# Reading an antibody interface, one mutation at a time

The starting design is an antibody Fv set against helices and loops of a carrier domain-containing protein from Methylococcales. Nothing here has been tested in the lab: the structures and all changes in binding are computed.

Target sequence: MDMNKFAKDLLQQALHLDTDITSFNSATPLLGNLAELDSIGVVNVITLIEEQLDCTIEDDEINAEVFETFGSLVNFIQSKQSGYS

Starting design: VH: DVQLQESGPSLVKPSQTLSLTCSVTGDSVANREWSWIRKFPGNRLEYMGFVDVEGEAHYNPSLKSRISITRDTSKNQYYLDLNSVTTEDTATYYCANQDFIYWGQGTLVTVSA VL: DIVLTQSPATLSVTPGNSVSLSCRASQSVKTNLHWYQQKSHESPRLLIKYVTQSASGIPSRFSGSGSGTDFTLSINSVETEDFGMYFCQQRLHDPITFGGGTKLEIK

This is the structural model for those sequences.
Amino acid sequence: MDMNKFAKDLLQQALHLDTDITSFNSATPLLGNLAELDSIGVVNVITLIEEQLDCTIEDDEINAEVFETFGSLVNFIQSKQSGYS
Amino acid sequence: DVQLQESGPSLVKPSQTLSLTCSVTGDSVANREWSWIRKFPGNRLEYMGFVDVEGEAHYNPSLKSRISITRDTSKNQYYLDLNSVTTEDTATYYCANQDFIYWGQGTLVTVSA
Amino acid sequence: DIVLTQSPATLSVTPGNSVSLSCRASQSVKTNLHWYQQKSHESPRLLIKYVTQSASGIPSRFSGSGSGTDFTLSINSVETEDFGMYFCQQRLHDPITFGGGTKLEIK
């Protein structure tokens, strides 16, 4: 599975983005630089990860570092995929 | 405003290579992921593959090693090459971005002796 | 490959009436299911993304529902401009695949 493609689809779906984010790379900043990624947006992203990967994410796993860049989000998703599947 | 336009031959003989160009305006070809899709007679759509922002290509396995997708950032274009065509490759070929929001007009390519 | 089966193949409707188009996946695509319209001599046009999310500029009479393997595109009060082909697409599993289409035509 292409984790970059998966993460882009996930952001577009969870945040209802109309903006083209196909150019995002591992350094692209998210939190504080993507207006749709506010406190509600973070909850929506986490919920969708749980649904798509059939996993549970505990509150203590969620912090600002996860959402710092597109790369940090991809790494977090990868860690949940490895633990789940 | 992003616009895509396909260009290339409308007729190709069997066993030859089908080569198409997609010209991109309104954005740099380096900034997005770009795909090729074809529609066969009978309205069946097939996703062929894409080139990513690093310039690496990713292909539908059904096209095996016959397909090549490349880009040229200086011309703001990306390309499809499909080798060893048969009449079964007759289709309308579309370029599109990887979100399938922007599509070219489509170009009919007929493979016939 | 994930097979998307659309039914019916052809749907005849009088303008003003409502219709539903079916798309069934051979295995779960969760919510990564999208709908396109294609009129004669035109490129496909994205209508609905991620099952229920309307694409920019799409009339509110188009709506989507479903999850997993069973999906529906609904068109309330069909207008004459709506006639054409409708395709579903999944993007969860590689390769991306499309359904065989439903032709919406005037009765």

Residues are numbered sequentially along each chain. Antibody residues are marked heavy-chain or light-chain, and the residues they contact belong to the target.

Light-chain T31, Y50 and Q53 gather around the target's helical stretch from D9 to Q13 and the adjoining H16, while light-chain K30 reaches Q52 and D54. Heavy-chain R32, E33 and V53 meet the target loop at D20, T22 and S23. This design is our first lead.

## 1. Light-chain Y50I

In CDR-L2, light-chain Y50 hydrogen-bonds to D9 and packs against D9, Q12 and Q13. Can isoleucine do its job?

The modelled interface deteriorates sharply, and no reliable pose emerges. Isoleucine lacks both the broad ring and the hydroxyl, which probably matter on this polar helix.

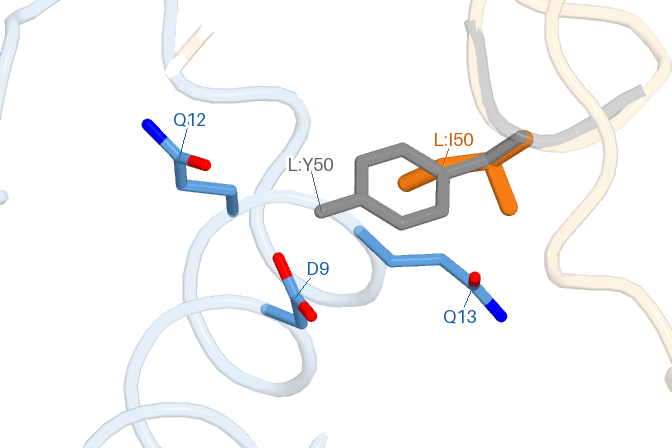
Light-chain Y50I laid onto the lead's pose near D9, Q12 and Q13, with the old side chain gray, the new one orange and target residues blue. These views use one predicted model apiece and draw its polar contacts as dashes; a bond that most other predictions lack is treated as absent in the text.

## 2. Light-chain L92I

Light-chain L92, in CDR-L3, only grazes F6 and Q52. Does moving its branch point matter?

Predicted binding stays about the same. Isoleucine brushes K5, and light-chain D94 gains a salt bridge to that lysine, with no clear net benefit.

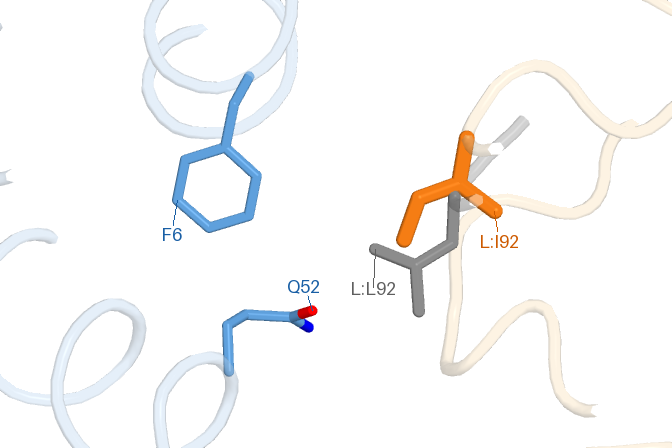
Light-chain L92I with target F6 and Q52.

## 3. Light-chain T31Y

Light-chain T31, in CDR-L1, hydrogen-bonds to Q13. What happens with a tyrosine here?

This design is predicted to bind far more weakly and has no convincing placement. The ring may be too bulky for a spot where a short side chain already reaches its partner.

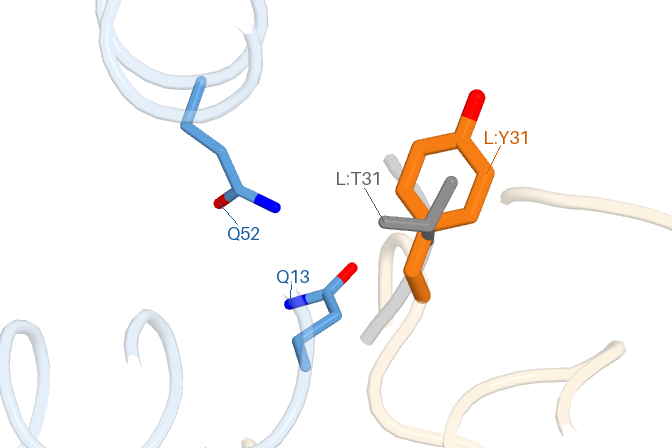
Light-chain T31Y with target Q13 and Q52.

## 4. Light-chain Q53L

Light-chain Q53, in CDR-L2, hydrogen-bonds to H16 and the backbone of Q13, and also rests against H16. Would leucine, similar in size, serve?

The modelled interaction gets much weaker, leaving the pose uncertain. Leucine could supply packing, but its side chain cannot make the amide's hydrogen bonds, a likely cause.

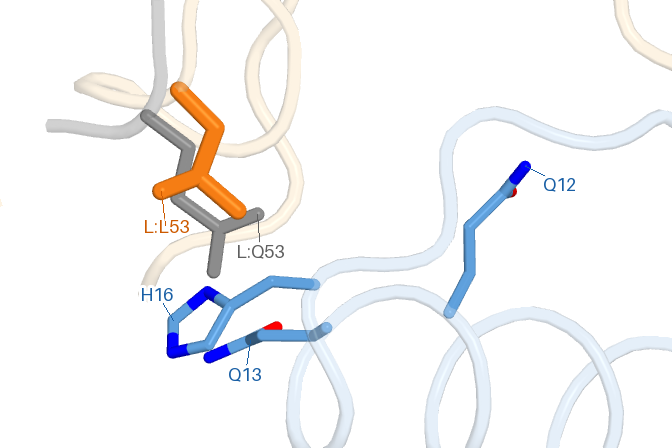
Light-chain Q53L with target Q12, Q13 and H16.

## 5. Light-chain Y50R

Light-chain Y50 lies against Q12, Q13 and the acidic D9. How does arginine, which could pair with that acid, compare?

Predicted binding falls steeply, with no dependable pose. Together with the isoleucine result, this suggests that neither charge nor hydrophobic bulk replaces tyrosine's flat ring and hydroxyl.

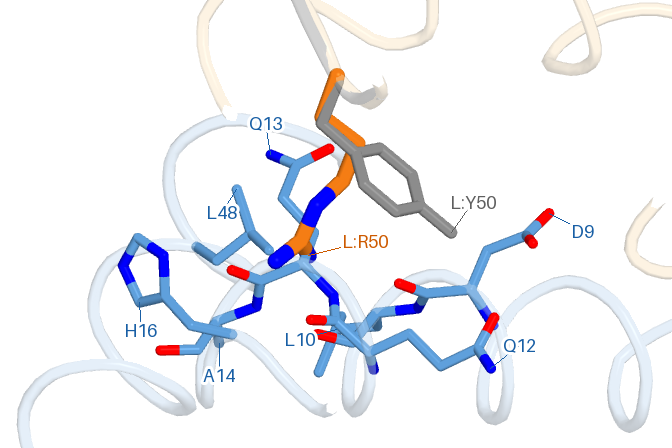
Light-chain Y50R laid onto the lead's pose, with target residues including D9, Q12 and Q13.

## 6. Heavy-chain Q98E

Heavy-chain Q98, in CDR-H3, makes only glancing contact with K5. What does a negative charge near that lysine do?

The modelled interface deteriorates badly, and the antibody finds no settled position. So faint an original contact does not explain the loss.

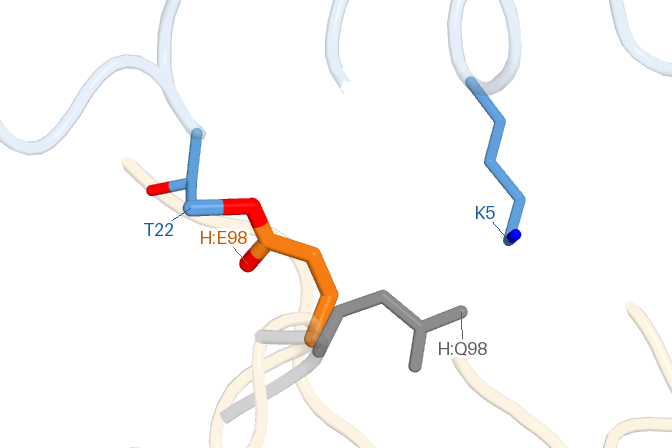
Heavy-chain Q98E with target K5 and T22.

## 7. Light-chain Q53R

Arginine, like glutamine, can donate hydrogen bonds. Can it take over light-chain Q53's contacts with H16 and the Q13 backbone?

Much weaker binding is predicted, without a trustworthy pose. Since leucine also fares poorly, the site seems to need glutamine's particular reach and its ability to both donate and accept hydrogen bonds.

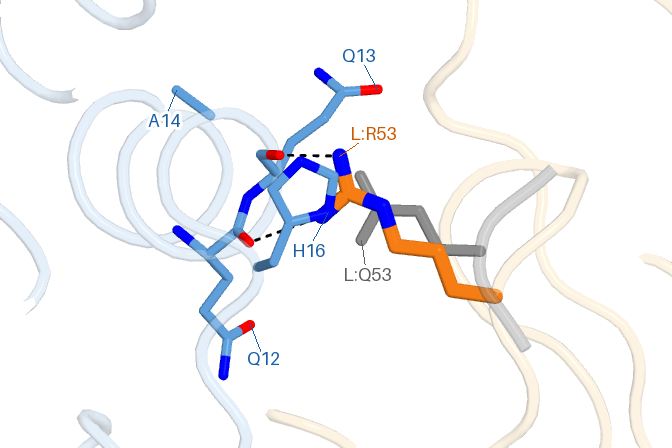
Light-chain Q53R with target Q12, Q13, A14 and H16.

## 8. Heavy-chain N97R

Heavy-chain N97, in CDR-H3, just reaches D20. What comes of a longer, positive side chain?

The modelled interaction is essentially unchanged. Arginine packs against D20 and forms a salt bridge with it, but heavy-chain D99 loses its hydrogen bond to Q12. Gain and loss may cancel, and the mutation is not kept.

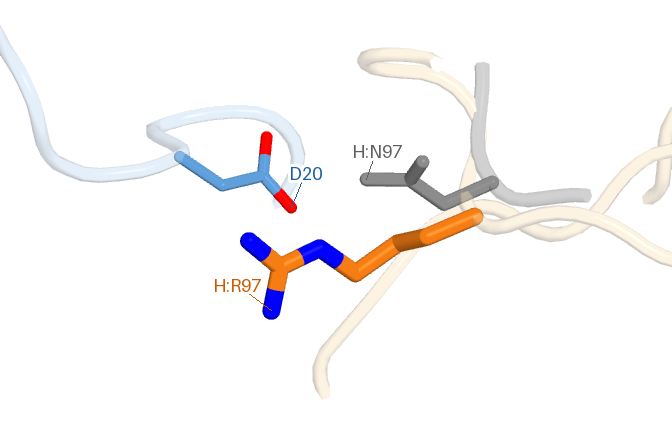
Heavy-chain N97R with target D20.

## 9. Light-chain T31K

Lysine is slimmer than tyrosine and more flexible. How does it fare in place of light-chain T31, the hydrogen-bond partner of Q13?

The modelled interface deteriorates severely, and its arrangement becomes unclear. Both replacements tried here are much longer than threonine, which points to a need for a compact polar residue.

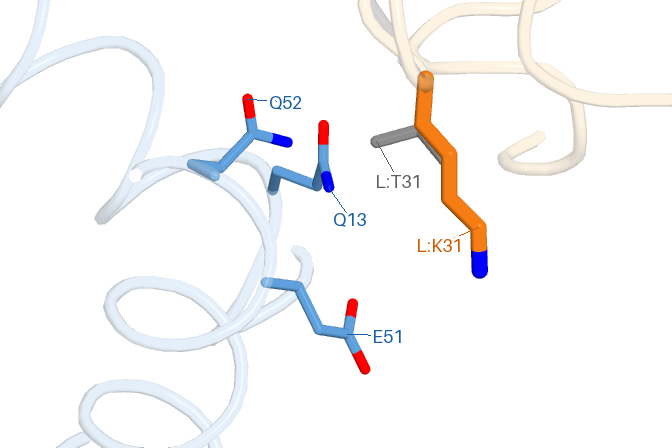
Light-chain T31K laid onto the lead's pose, with target Q13, E51 and Q52.

## 10. Light-chain N32H

Light-chain N32, in CDR-L1, sits in light contact with D9. Does a histidine ring change things?

The design is predicted to bind about as tightly as the current lead, which stays. Histidine packs against D9 and hydrogen-bonds to Q52, so added contacts need not bring an advantage.

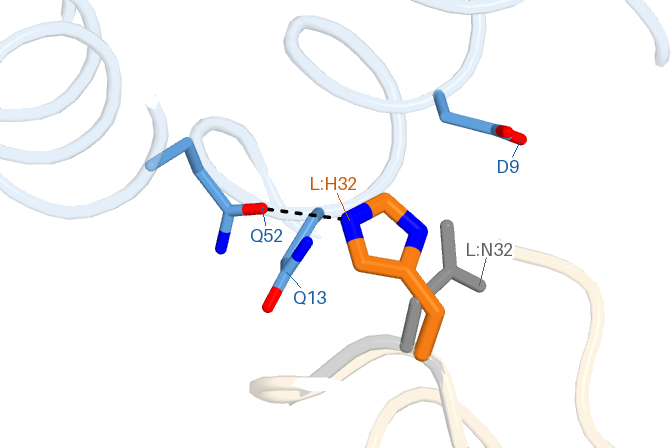
Light-chain N32H with target D9, Q13 and Q52.

## 11. Heavy-chain R32E

Heavy-chain R32, in CDR-H1, packs against D20 and forms a salt bridge with it. What follows from reversing the charge?

The modelled interaction gets weaker, and no pose can be assigned with confidence. Glutamate probably repels D20 while giving up arginine's reach and hydrogen-bond donors.

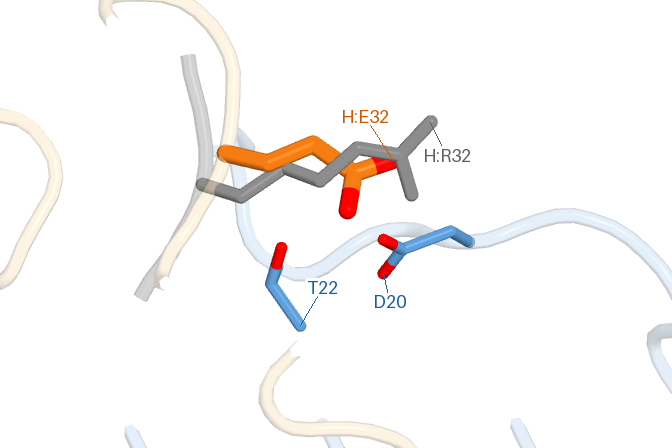
Heavy-chain R32E with target D20 and T22.

## 12. Light-chain R91D

Light-chain R91, in CDR-L3, hydrogen-bonds to K5 through its own backbone. Does the side chain matter, then?

Apparently so: this design is predicted to bind more weakly, and its pose is in doubt. Aspartate keeps the same backbone atoms, so the trouble may be a negative charge near the target's D9.

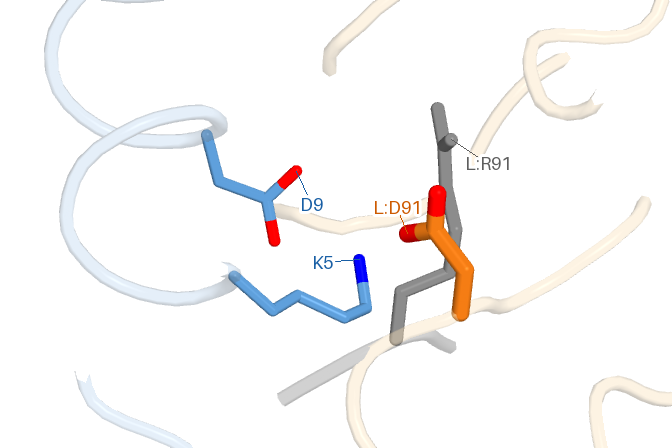
Light-chain R91D with target K5 and D9.

## 13. Heavy-chain F50N

Heavy-chain F50, in CDR-H2, skims D2. What if the ring becomes a small amide?

Predicted binding hardly moves. Asparagine makes no lasting target contact, suggesting that the ring contributes little to the interface.

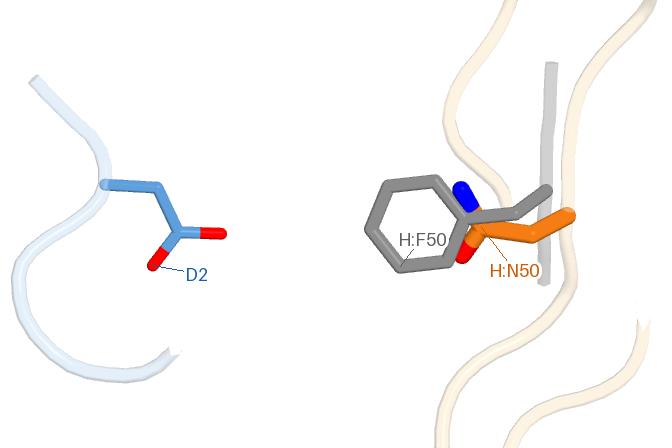
Heavy-chain F50N with target D2.

## 14. Heavy-chain Q98M

Methionine is uncharged and close to glutamine in length. Can it stand in for heavy-chain Q98, at the fringe of K5?

The modelled interface deteriorates, less than with glutamate, but again without a clear pose. Target contacts explain neither result; the amide may help shape CDR-H3.

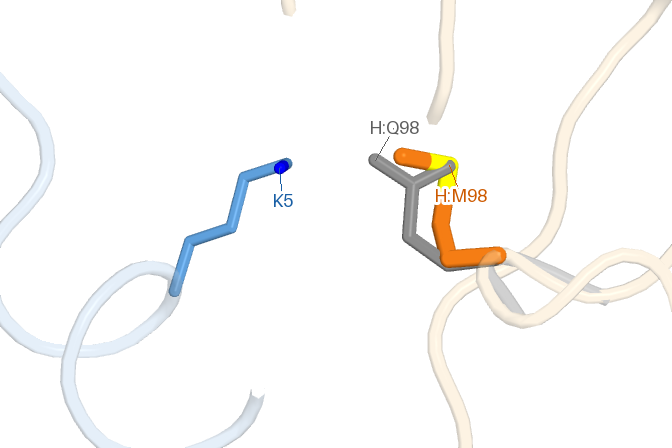
Heavy-chain Q98M with target K5.

## 15. Heavy-chain A30S

Heavy-chain A30, in CDR-H1, has no regular contact with the target. Does adding a hydroxyl make a difference?

The modelled interaction holds steady. Serine finds no consistent partner either, and the current lead is still the starting design.

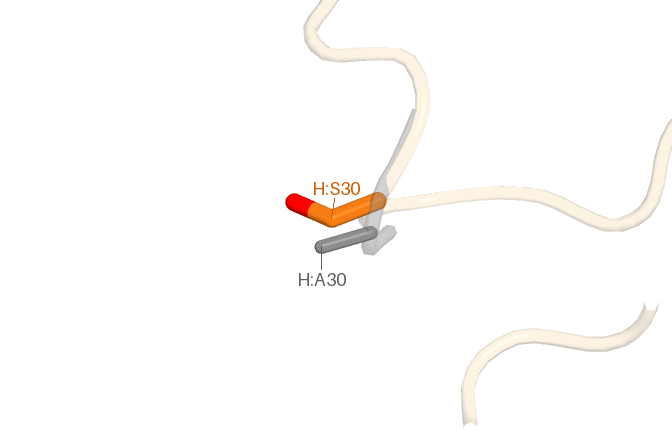
Heavy-chain A30S, with no target residue close enough to draw.

## 16. Heavy-chain D99Y

Heavy-chain D99, in CDR-H3, hydrogen-bonds to Q12 and lies near D20, another acid. How does tyrosine do here?

The modelled interface improves greatly, and this design becomes the current lead. Tyrosine gives up the hydrogen bond but packs against Q12 and T22. Relief of charge repulsion and a ring spanning helix and loop may both help, though this mutation cannot separate them.

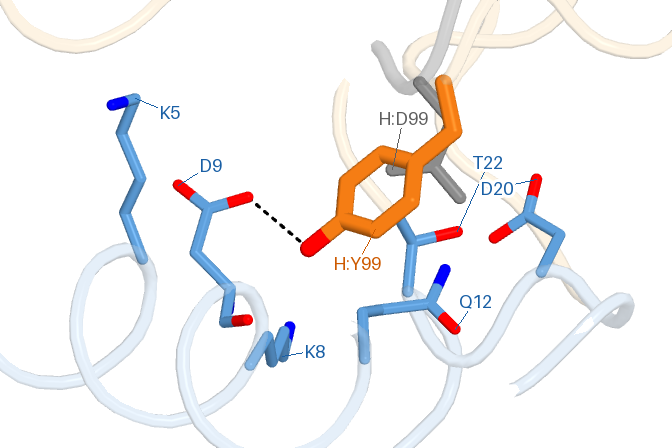
Heavy-chain D99Y with target residues including Q12, D20 and T22.

## 17. Heavy-chain N31D

In the current lead, which carries heavy-chain Y99, heavy-chain N31 of CDR-H1 lightly touches T22 and S23. What does turning its amide into an acid do?

The design is predicted to bind more tightly and takes over as the lead. The backbone of heavy-chain D31 hydrogen-bonds to that of S23. Heavy-chain R32 trades its D20 salt bridge for hydrogen bonds to S23 and the D20 backbone, while heavy-chain Y99 now also packs against D20. The benefit probably comes from the loop settling differently, since the new acid shows no direct pairing with the target.

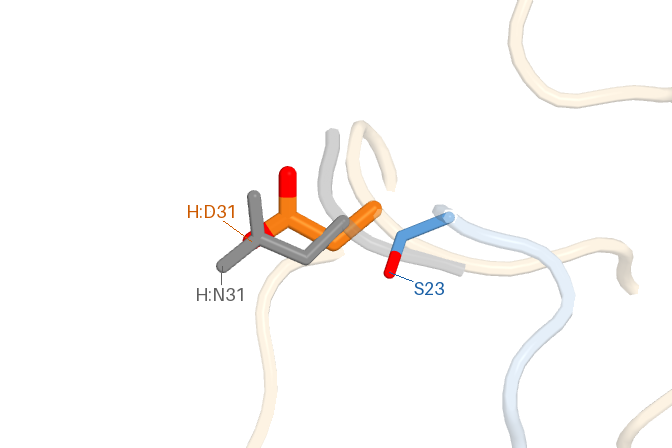
Heavy-chain N31D with target S23.

## The resulting design

The best design carries heavy-chain D99Y and N31D, with the light chain unchanged. It is predicted to bind far more tightly than the starting design, and its modelled interface is moderately confident.

Final design: VH: DVQLQESGPSLVKPSQTLSLTCSVTGDSVADREWSWIRKFPGNRLEYMGFVDVEGEAHYNPSLKSRISITRDTSKNQYYLDLNSVTTEDTATYYCANQYFIYWGQGTLVTVSA VL: DIVLTQSPATLSVTPGNSVSLSCRASQSVKTNLHWYQQKSHESPRLLIKYVTQSASGIPSRFSGSGSGTDFTLSINSVETEDFGMYFCQQRLHDPITFGGGTKLEIK

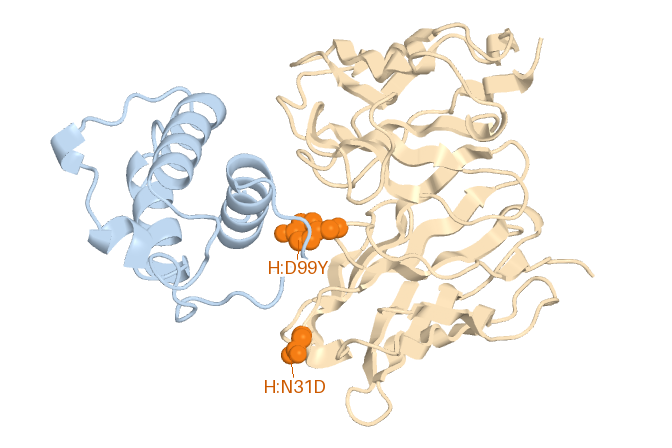
The final complex, with the target pale blue, the antibody pale orange and the mutated side chains as orange spheres.

## What this target favors

Along the target's D9 to H16 stretch, the predictions favor closely fitted polar residues: light-chain Y50 for its ring and hydroxyl, light-chain Q53 for its amide, and a compact light-chain T31. Light-chain R91, which forms a salt bridge with D9 in the final model, is preferred over an acid.

At the target's D20 to S23 loop, they favor an uncharged aromatic at heavy-chain 99, arginine at heavy-chain 32, and aspartate at heavy-chain 31, whose effect seems indirect. Heavy-chain Q98 is worth keeping despite its slight target contact.

The predictions argue against acids facing D9 or D20, long side chains at light-chain 31, and hydrophobic or positive replacements at light-chain 50 and 53. The mutations tried at light-chain 32 and 92 and heavy-chain 30, 50 and 97 make little predicted difference, even where they add a hydrogen bond or salt bridge.